An aspartate sits near the start of a helix on a putative quinol monooxygenase from Neorhodopirellula lusitana, and the heavy-chain loops of our starting antibody Fv gather around it with hydrogen bonds. The light chain covers the rest of the site, a hydrophobic patch bordered by polar and charged side chains. All the structures and outcomes that follow are computed predictions, plausible but untested by experiment.

Target sequence: MPNKTKVIANIRAKVGKGAEFKLELEKLVEPSRGDAGCEHYELQADIKDSDHFFMIETWVNADALAAHVETSHFQNFIKGTEALMDNIEVSEVETVR

Starting binder: VH: EVKLEESGGGLVQPGGSMKLSCAASGFDVKDYRMDWVRQSPEKGLEWVAEIRNKADGYAIHYAESVKGRFTVSRDDSKSSVYLQMNSLRAEDTGIYYCSGSYFRYWGQGTLVTVSA VL: QVVLTQSPGIMSASPGEKVTITCSASSSVDSVYWFQQKPGTSPKLWIYSTIILESGVPARFRGSGSGTSYSLTISRMEAEDAATYYCQQSEDGSVTFGGGTKLEIK

The predicted pose of the binder on its target:
């Protein structure tokens, strides 16, 4: 049975680049919400670390998430933030309670 | 759990035909992009064809090297994708993989040998 | 069609060494995927969108690059990292792979 695909993207800017990186992340949000199968897409910032962010996402299935990664807005984000980004770790999650 | 299983490979003479099957479980194949990729010692990994998901109108594209000879099809009721291969040539020899969701899922492969 | 050229074709590294494998594109691409393959097994997606590690991939791996020049780096070689690595791109629905880099442990 296919289940919704829920992910938390743990996103780190290079040290001291968080403010500039946040602006680029903000540009990604509305186009991503328009991607086929996107049910939730929310940018959160770590209040204790200005170089650290989360993207909270829900997709109808894994293929929708894979297709999102291939969109021009996602690819432009990756290309345009090479000098700002330290890494992205993506965790697939499920709701427990 | 996602599983892909290829079948239908074997020995075939040049000019012959063969149909490969890819059975999918753990997801609805109509909602996923599916690809065929082949591998040989001489050429390494070589993309063969794609069939896009329902949202993208099931669009189909082929590598230039197989265009006109190979046909991708699908049967949603059997959760399967197929590769019909005609006018086979020695250079089509290789292990054929079914791959899903933008190359995230892979079957074990099925060997196709085209030999005189 | 974009041609991907990997370098080196084959290399050896001792445990703990830093490893860098390169992927050069004949024209600019937006990103690359990297695949790991061990003998007798199917390729595994390892890195996507140039930099993002697939689930379960050790943190010692990194991807980088833009335009025509991309690389996969292992900060400290481990025995289980011995494999063949392929880069891949998919501009305009035309998918191509690099020729592979066979990485051996010393």
């Amino acid at each position: 049975m296919p289940n919704k695909t829920k992910v938390i993207a743990n996103i780190r800017a290079k040290v001291g680049k968080g403010a500039e990186f946040k602006l680029e992340l903000e540009k990604l949000v509305e186009p991503s919400r328009g991607d086929a199968g996107c049910e939730h897409y929310e940018l959160q910032a770590d209040i204790k670390d200005s170089d650290h962010f989360f993207m909270i996402e829900t997709w109808v299935n894994a293929d929708a998430l894979a297709a999102h990664v291939e969109t021009s807005h996602f690819q432009n984000f990756i290309k345009g933030t090479e000098a700002l980004m330290d890494n992205i770790e993506v965790s697939e999650v499920e709701t427990v309670r | 759990e996602v599983k892909l299983e290829e079948s239908g490979g074997g020995l075939v003479q040049p000019g012959g035909s063969m149909k490969l099957s890819c059975a999918a479980s753990g997801f609805d194949v109509k909602d996923y992009r599916m690809d065929w990729v082949r591998q040989s010692p001489e050429k390494g990994l070589e993309w063969v064809a794609e069939i896009r998901n329902k949202a993208d109108g099931y669009a189909i594209h082929y590598a230039e090297s197989v265009k006109g000879r190979f046909t991708v099809s699908r049967d949603d009721s059997k959760s399967s994708v197929y590769l019909q291969m005609n006018s086979l040539r020695a250079e089509d020899t290789g292990i054929y993989y079914c791959s899903g969701s933008y190359f995230r899922y892979w079957g074990q492969g099925t060997l196709v040998t085209v030999s005189a | 069609q974009v041609v991907l050229t990997q370098s080196p074709g084959i290399m050896s590294a001792s445990p703990g060494e830093k490893v860098t494998i390169t992927c050069s594109a004949s024209s600019s691409v937006d990103s690359v995927y990297w695949f790991q393959q061990k003998p007798g097994t199917s390729p595994k997606l390892w890195i996507y969108s140039t930099i993002i590690l697939e689930s379960g991939v050790p943190a010692r791996f990194r991807g980088s690059g833009s335009g025509t020049s991309y690389s996969l780096t292992i900060s400290r070689m481990e025995a289980e990292d011995a494999a063949t690595y392929y880069c891949q791109q998919s501009e305009d629905g035309s998918v191509t792979f690099g020729g592979g880099t066979k990485l051996e442990i010393k």

Binder residues carry H: for the heavy chain or L: for the light chain and are numbered sequentially along each. Target residues, such as that aspartate, Asp63, have no prefix. Each mutant is built on the baseline, the best design so far, and compared with it.

The first mutant combines H:Asp31Gly, H:Tyr32Arg and L:Ser31Asp, and the predicted consequence for complex formation is a large loss. In the baseline, H:Tyr32 lies against Asn61, Ala62 and Asp63 and hydrogen bonds to the Ala62 backbone. H:Asp31 grazes Asn61 and Asp63, while L:Ser31 hydrogen bonds to Gln75. The mutant cannot be placed reliably on the target, so its contacts are unknown and the blame cannot be divided.

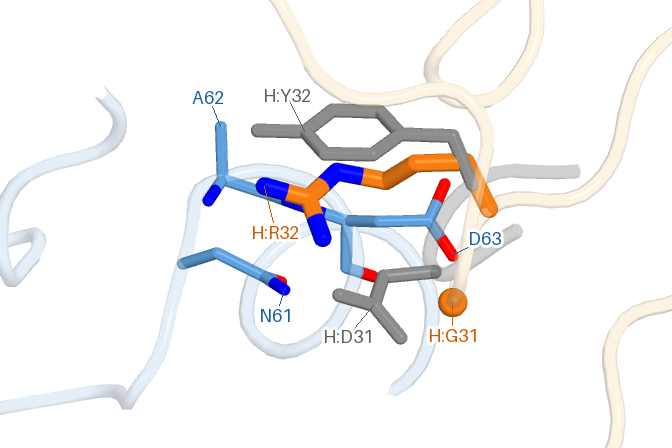
H:Tyr32Arg and H:Asp31Gly laid onto the baseline pose near Asn61, Ala62 and Asp63, with old side chains gray, new ones orange and target residues blue. Each close-up shows one of several predicted models, with close polar atoms joined by dashes; a bond that most other predictions lack is treated as absent in the text.

After H:Asp31Ala, H:Tyr102Met and L:Asp30Asn, the binder is expected to show a steep drop in affinity. H:Tyr102 normally rests on Ala66, Ala67 and Glu70, and L:Asp30 forms a salt bridge with Lys79. No dependable bound structure emerges. Small alanines leave room for a ring to lie against a helix, so losing the tyrosine may matter, though that change is not isolated.

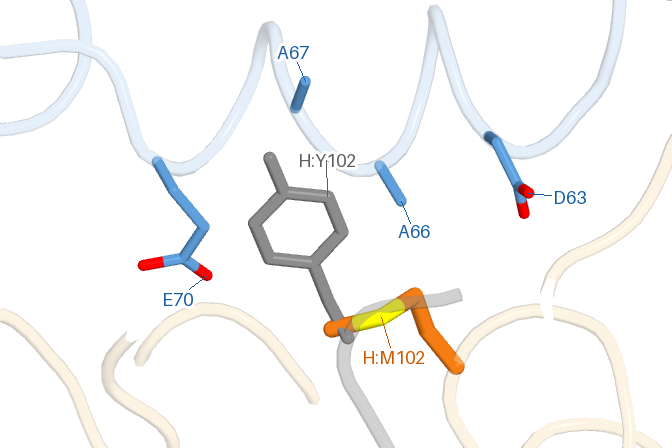
H:Tyr102Met beside Asp63, Ala66, Ala67 and Glu70.

Relative to the baseline, H:Ser101Ala with L:Ser49Val makes the modelled interaction stronger. L:Ser49 only skims Val69, Phe74, Gln75 and Ile78, whereas valine settles against Val69, Phe74 and Ile78. H:Ala101 gives up the serine's hydrogen bond to Asp63 and just brushes Asp63 and Ala66. Elsewhere, L:Leu53 gains a backbone hydrogen bond with Ile88, and L:Ser55 bonds to the backbone of Glu92. Better burial of the hydrophobic patch is a likely explanation, but the credit belongs to the pair. Both changes enter the baseline.

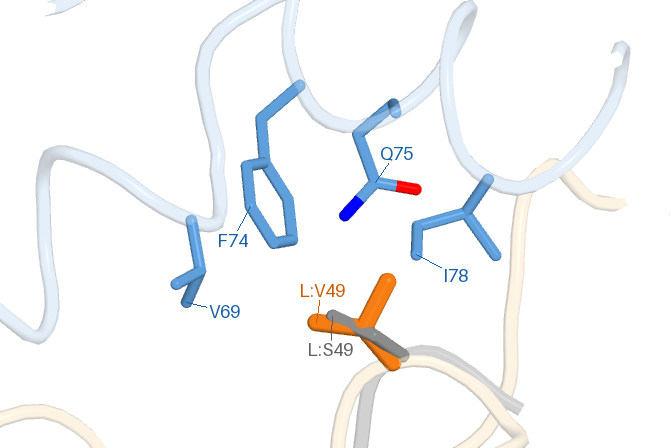
L:Ser49Val with Val69, Phe74, Gln75 and Ile78.

After H:Asp56Asn, predicted affinity is about the same. Neither side chain keeps up any contact with the target, so the charge at this CDR-H2 position seems to matter little. The baseline keeps its aspartate.

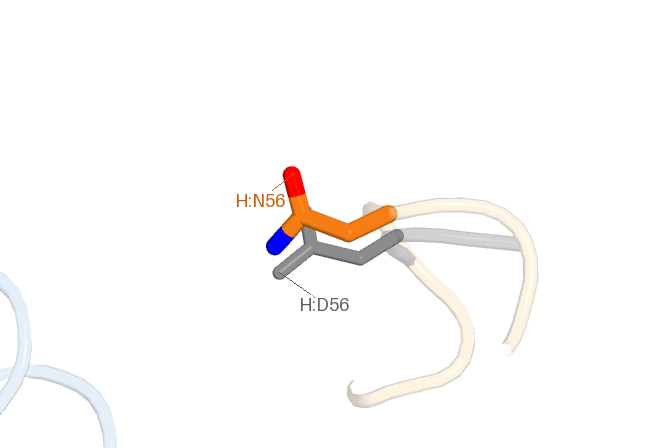
H:Asp56Asn, with no target residue near enough to draw.

The mutant with H:Asp31Asn and H:Tyr32Phe is predicted to be a comparable hit to the baseline. Asparagine grazes Asn61 and Asp63 as aspartate does, and phenylalanine covers Asn61, Ala62 and Asp63 as tyrosine does, suggesting that the hydroxyl is dispensable. The hydrogen bond from H:Asn53 to Asp63 disappears without evident cost. Neither change is kept.

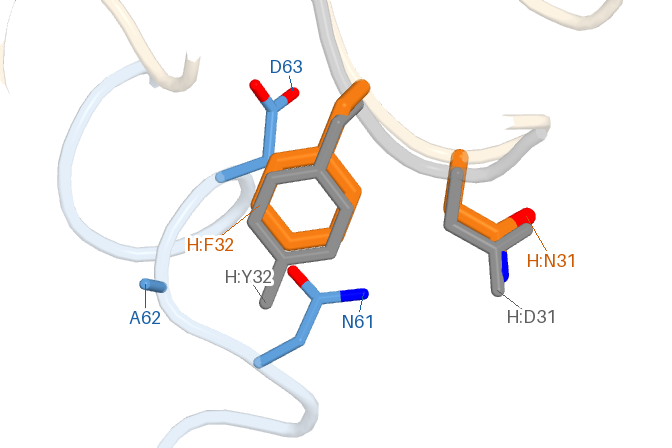
H:Tyr32Phe and H:Asp31Asn next to Asn61, Ala62 and Asp63.

L:Tyr48Trp with L:Leu53Gln is predicted to reduce affinity sharply. The framework residue L:Tyr48 sits on Val69, and tryptophan reaches Leu65 as well. L:Gln53 retains the leucine's backbone hydrogen bonds with Ile88 and Val90, trading contact with Glu89 for a hydrogen bond to Asn87. Across the interface, H:Arg104 leaves Ala66 for a salt bridge with Glu92, H:Tyr102 comes off Glu70, and H:Asn53 lets go of Asp63. Perhaps the bulkier ring shifts how the whole Fv sits. Whatever the cause, new contacts do not guarantee a better design.

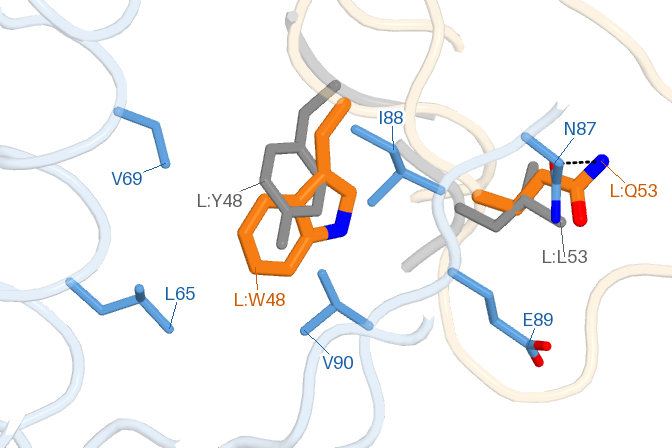
L:Leu53Gln and L:Tyr48Trp among Leu65, Val69, Asn87, Ile88, Glu89 and Val90.

H:Asn53Thr makes essentially no difference to computed complex formation. Asparagine hydrogen bonds to Asp63, while threonine has no lasting hold on the target. That bond apparently contributes little, as often happens when water can take a partner's place. The baseline stands.

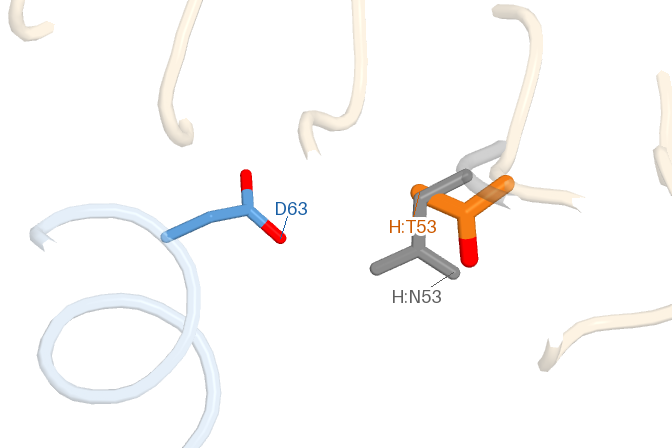
H:Asn53Thr and the target's Asp63.

After H:Tyr32Arg and H:Ala101Asn, the binder is expected to lose affinity. Arginine forms a salt bridge with Asp63 but abandons the ring's contacts with Asn61 and Ala62. H:Asn101 makes only glancing contact with Ala62, Asp63 and Ala66. Meanwhile H:Arg104 lifts off Ala66, and the light chain loses its hydrogen bonds to Ile88 and Glu92. A charge pair may be a poor substitute for a broad ring, or asparagine may crowd its position.

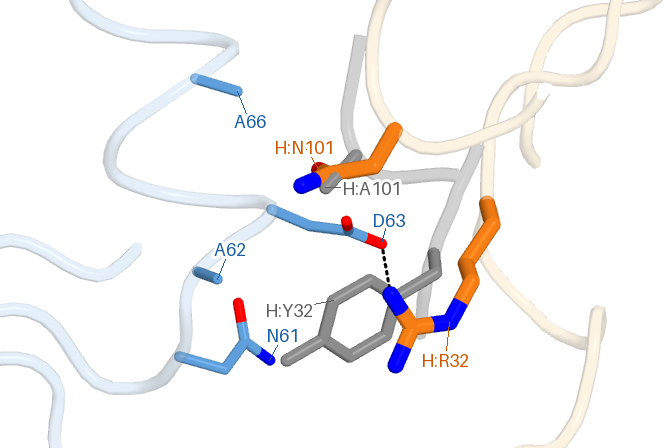
H:Tyr32Arg and H:Ala101Asn with Asn61, Ala62, Asp63 and Ala66.

Relative to the baseline, H:Ala101Tyr alone makes the predicted interaction much weaker. Where alanine lightly meets Asp63 and Ala66, tyrosine presses on Ala62 and Ala66. In exchange, H:Tyr32 loses Asn61, H:Arg104 loses Ala66, and L:Leu53 loses its backbone bond with Ile88. The ring probably acts as a wedge in a spot suited to a small side chain.

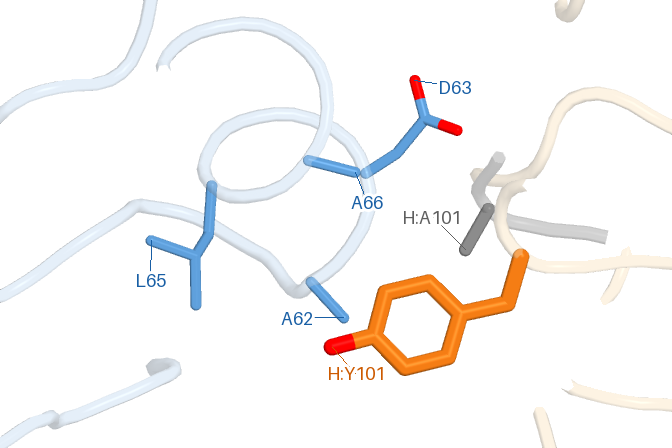
H:Ala101Tyr beside Ala62, Asp63, Leu65 and Ala66.

After H:Ala101Tyr is paired with H:Arg104Met, computed affinity is far lower than the baseline's. This mutant replaces both the small alanine and the arginine that leans on Ala66, and its position on the target is uncertain. Methionine evidently does not rescue the tyrosine, though its own effect cannot be separated out.

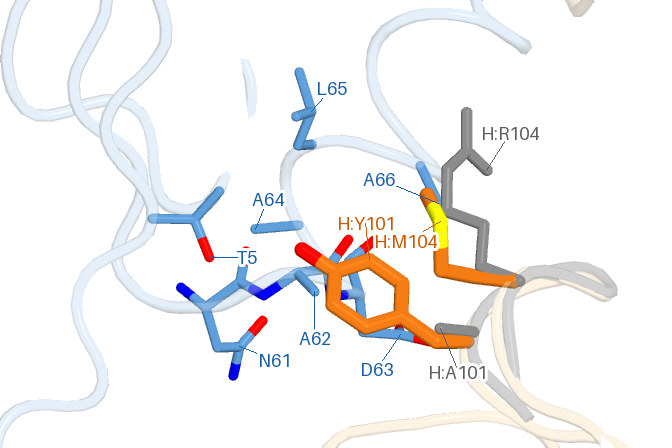
H:Ala101Tyr and H:Arg104Met laid onto the baseline pose, near Thr5 and the stretch from Asn61 to Ala66.

The L:Tyr48Met mutant is predicted to be a far weaker hit. A flexible chain replaces the ring on Val69, and no convincing complex results. Because this change comes alone, it shows that a framework position can matter greatly. Together with the tryptophan mutant, it suggests that tyrosine's size and shape suit this spot.

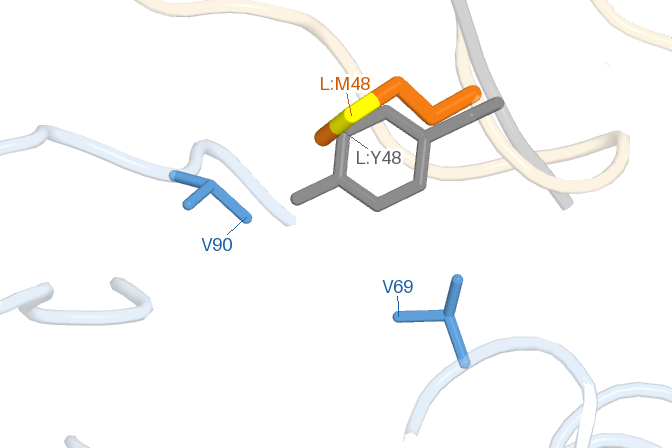
L:Tyr48Met with Val69 and Val90.

The combination of H:Arg104Lys, L:Val49Ser and L:Ser94Thr is predicted to reduce affinity greatly. In the baseline, H:Arg104 touches Ala66, L:Val49 nestles against Val69, Phe74 and Ile78, and L:Ser94 has no regular partner on the target. The new contacts cannot be read with confidence. Returning a small polar serine to the hydrophobic patch is a reasonable suspect, but the other changes may contribute.

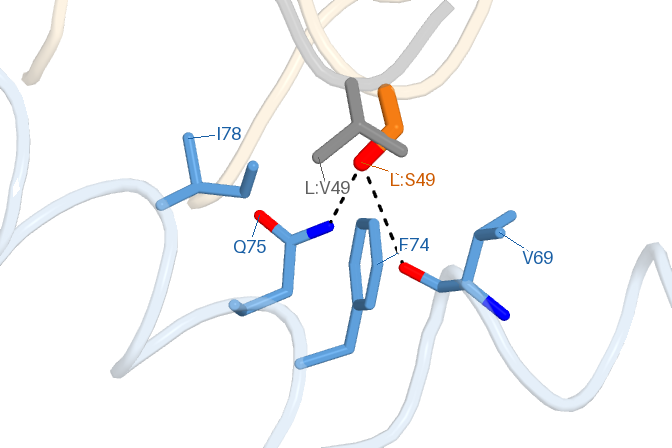
L:Val49Ser near Val69, Phe74, Gln75 and Ile78.

For H:Asp31Arg, the modelled consequence is a large loss in complex formation. The aspartate hardly reaches Asn61 and Asp63, and the mutant has no trustworthy placement, so contacts do not explain the result. Since asparagine is tolerated here, arginine's length or positive charge is a likelier problem than the missing negative charge.

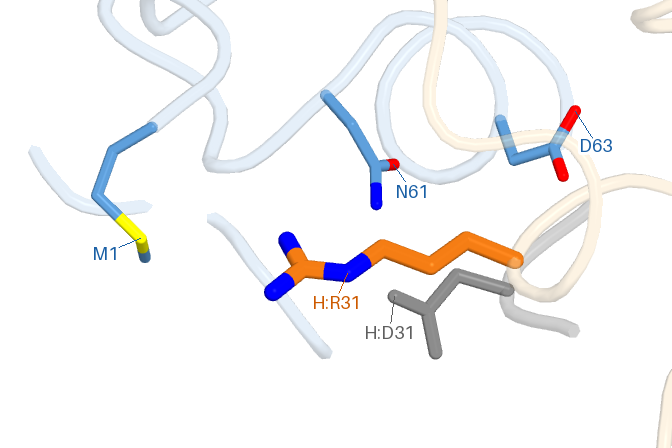
H:Asp31Arg with Met1, Asn61 and Asp63.

After H:Tyr58Gly, the binder is expected to gain affinity over the baseline. Neither residue engages the target consistently, and the H:Asn53 hydrogen bond to Asp63 is lost, so the contacts offer no explanation. Glycine might let CDR-H2 relax into a different shape, but that is a guess. The change joins the baseline.

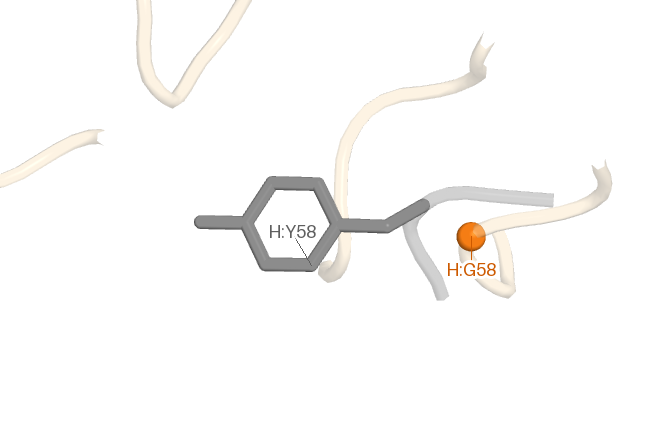
H:Tyr58Gly, with no target residue within drawing range.

Relative to that baseline, H:Val29Leu, L:Val32Ile and L:Tyr33Lys together make the predicted interaction stronger. The first two positions stay off the target before and after. At the third, tyrosine's hydrogen bond to Glu70 becomes a lysine salt bridge. L:Ile52 also picks up Val90, while L:Leu53 loses Glu89 and its backbone bonds with Ile88 and Val90. Matching the charge of Glu70 is the most visible explanation, although the other changes could help by adjusting the loops. All three are carried forward.

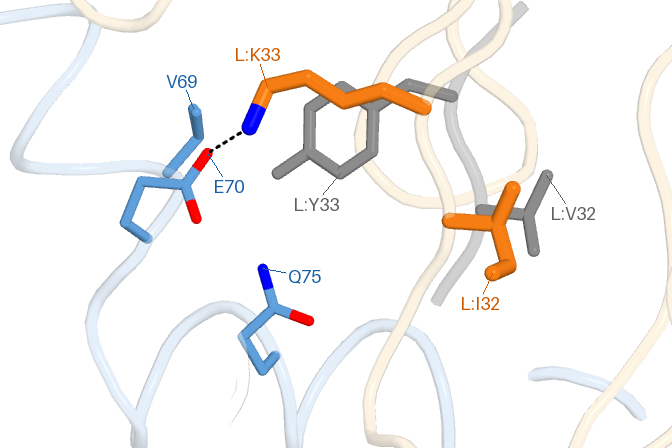
L:Tyr33Lys and L:Val32Ile near Val69, Glu70 and Gln75.

After L:Asp30Asn alone, modelled affinity is roughly unchanged. Aspartate lies against Gln75 and Lys79 and forms a salt bridge with the lysine, whereas asparagine offers Lys79 a hydrogen bond. A neutral polar partner seems sufficient, which hints that the earlier mutant containing this change suffers from its other substitutions. The aspartate stays.

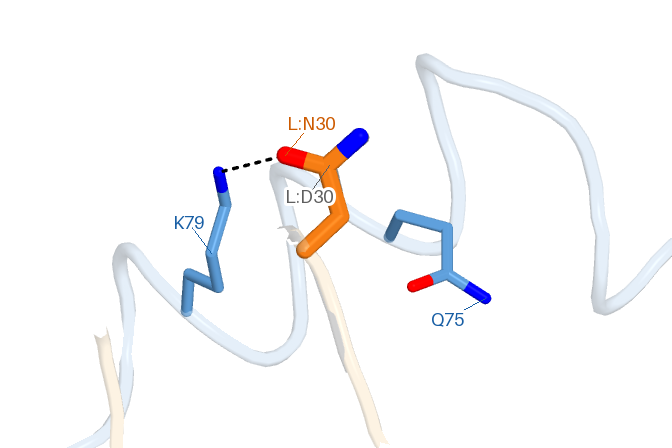
L:Asp30Asn beside Gln75 and Lys79.

The mutant with H:Arg33Tyr, H:Tyr102Leu and L:Ile52Tyr is computed to be a much weaker hit. In the baseline, the H:Arg33 backbone hydrogen bonds to Asp63, H:Tyr102 covers Ala66, Ala67 and Glu70, and L:Ile52 fits against Phe74, Ile88 and Val90. The mutant finds no well-defined seat. Removing a ring from the helix or forcing one into the hydrophobic patch could each be costly, and the loss of arginine cannot be ruled out.

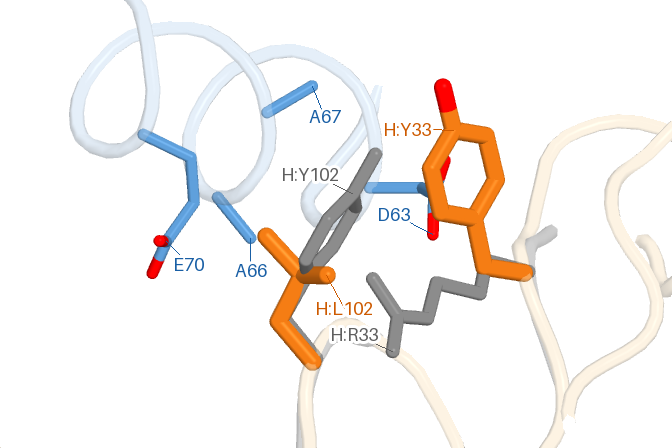
H:Tyr102Leu and H:Arg33Tyr laid onto the baseline pose, with Asp63, Ala66, Ala67 and Glu70.

The best design overall carries H:Val29Leu, H:Tyr58Gly, H:Ser101Ala, L:Val32Ile, L:Tyr33Lys and L:Ser49Val. It is predicted to bind far better than the starting Fv, and its interface is modelled with confidence.

Final binder: VH: EVKLEESGGGLVQPGGSMKLSCAASGFDLKDYRMDWVRQSPEKGLEWVAEIRNKADGGAIHYAESVKGRFTVSRDDSKSSVYLQMNSLRAEDTGIYYCSGAYFRYWGQGTLVTVSA VL: QVVLTQSPGIMSASPGEKVTITCSASSSVDSIKWFQQKPGTSPKLWIYVTIILESGVPARFRGSGSGTSYSLTISRMEAEDAATYYCQQSEDGSVTFGGGTKLEIK

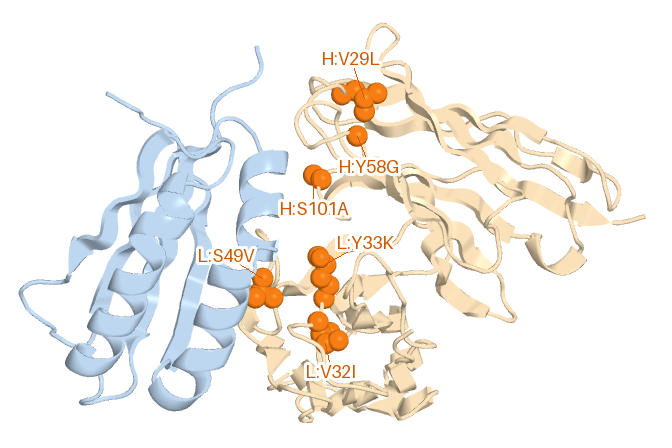
The whole final complex, with the target pale blue, the binder pale orange and side chains that differ from the start as orange spheres.

So what does this target want? Along the Asp63 helix, the predictions favor aromatic rings with a small residue nearby: tyrosine or phenylalanine at H:32, tyrosine at H:102 over Ala66 and Ala67, and alanine at H:101. The H:Arg33 backbone keeps its bond to Asp63, while the side-chain bonds from H:53 and H:101 appear optional. Away from the interface, glycine is favored over tyrosine at H:58 for reasons that remain unclear.

On the hydrophobic patch formed by Val69, Phe74, Ile78, Met85, Ile88 and Val90, the predictions favor L:Tyr48 alongside the branched nonpolar side chains of L:Val49, L:Ile51 and L:Ile52. At its border, the favored design meets Glu70 with lysine at L:33, Gln75 with serine at L:31, and Lys79 with aspartate at L:30, where asparagine does about as well.

The clearest things to avoid, each predicted to be very costly alone, are tyrosine at H:101, arginine at H:31 and methionine at L:48. Mutants that remove the ring at H:32 or H:102, or enlarge the one at L:48, also fare poorly, though those warnings are less certain because each change arrives with others.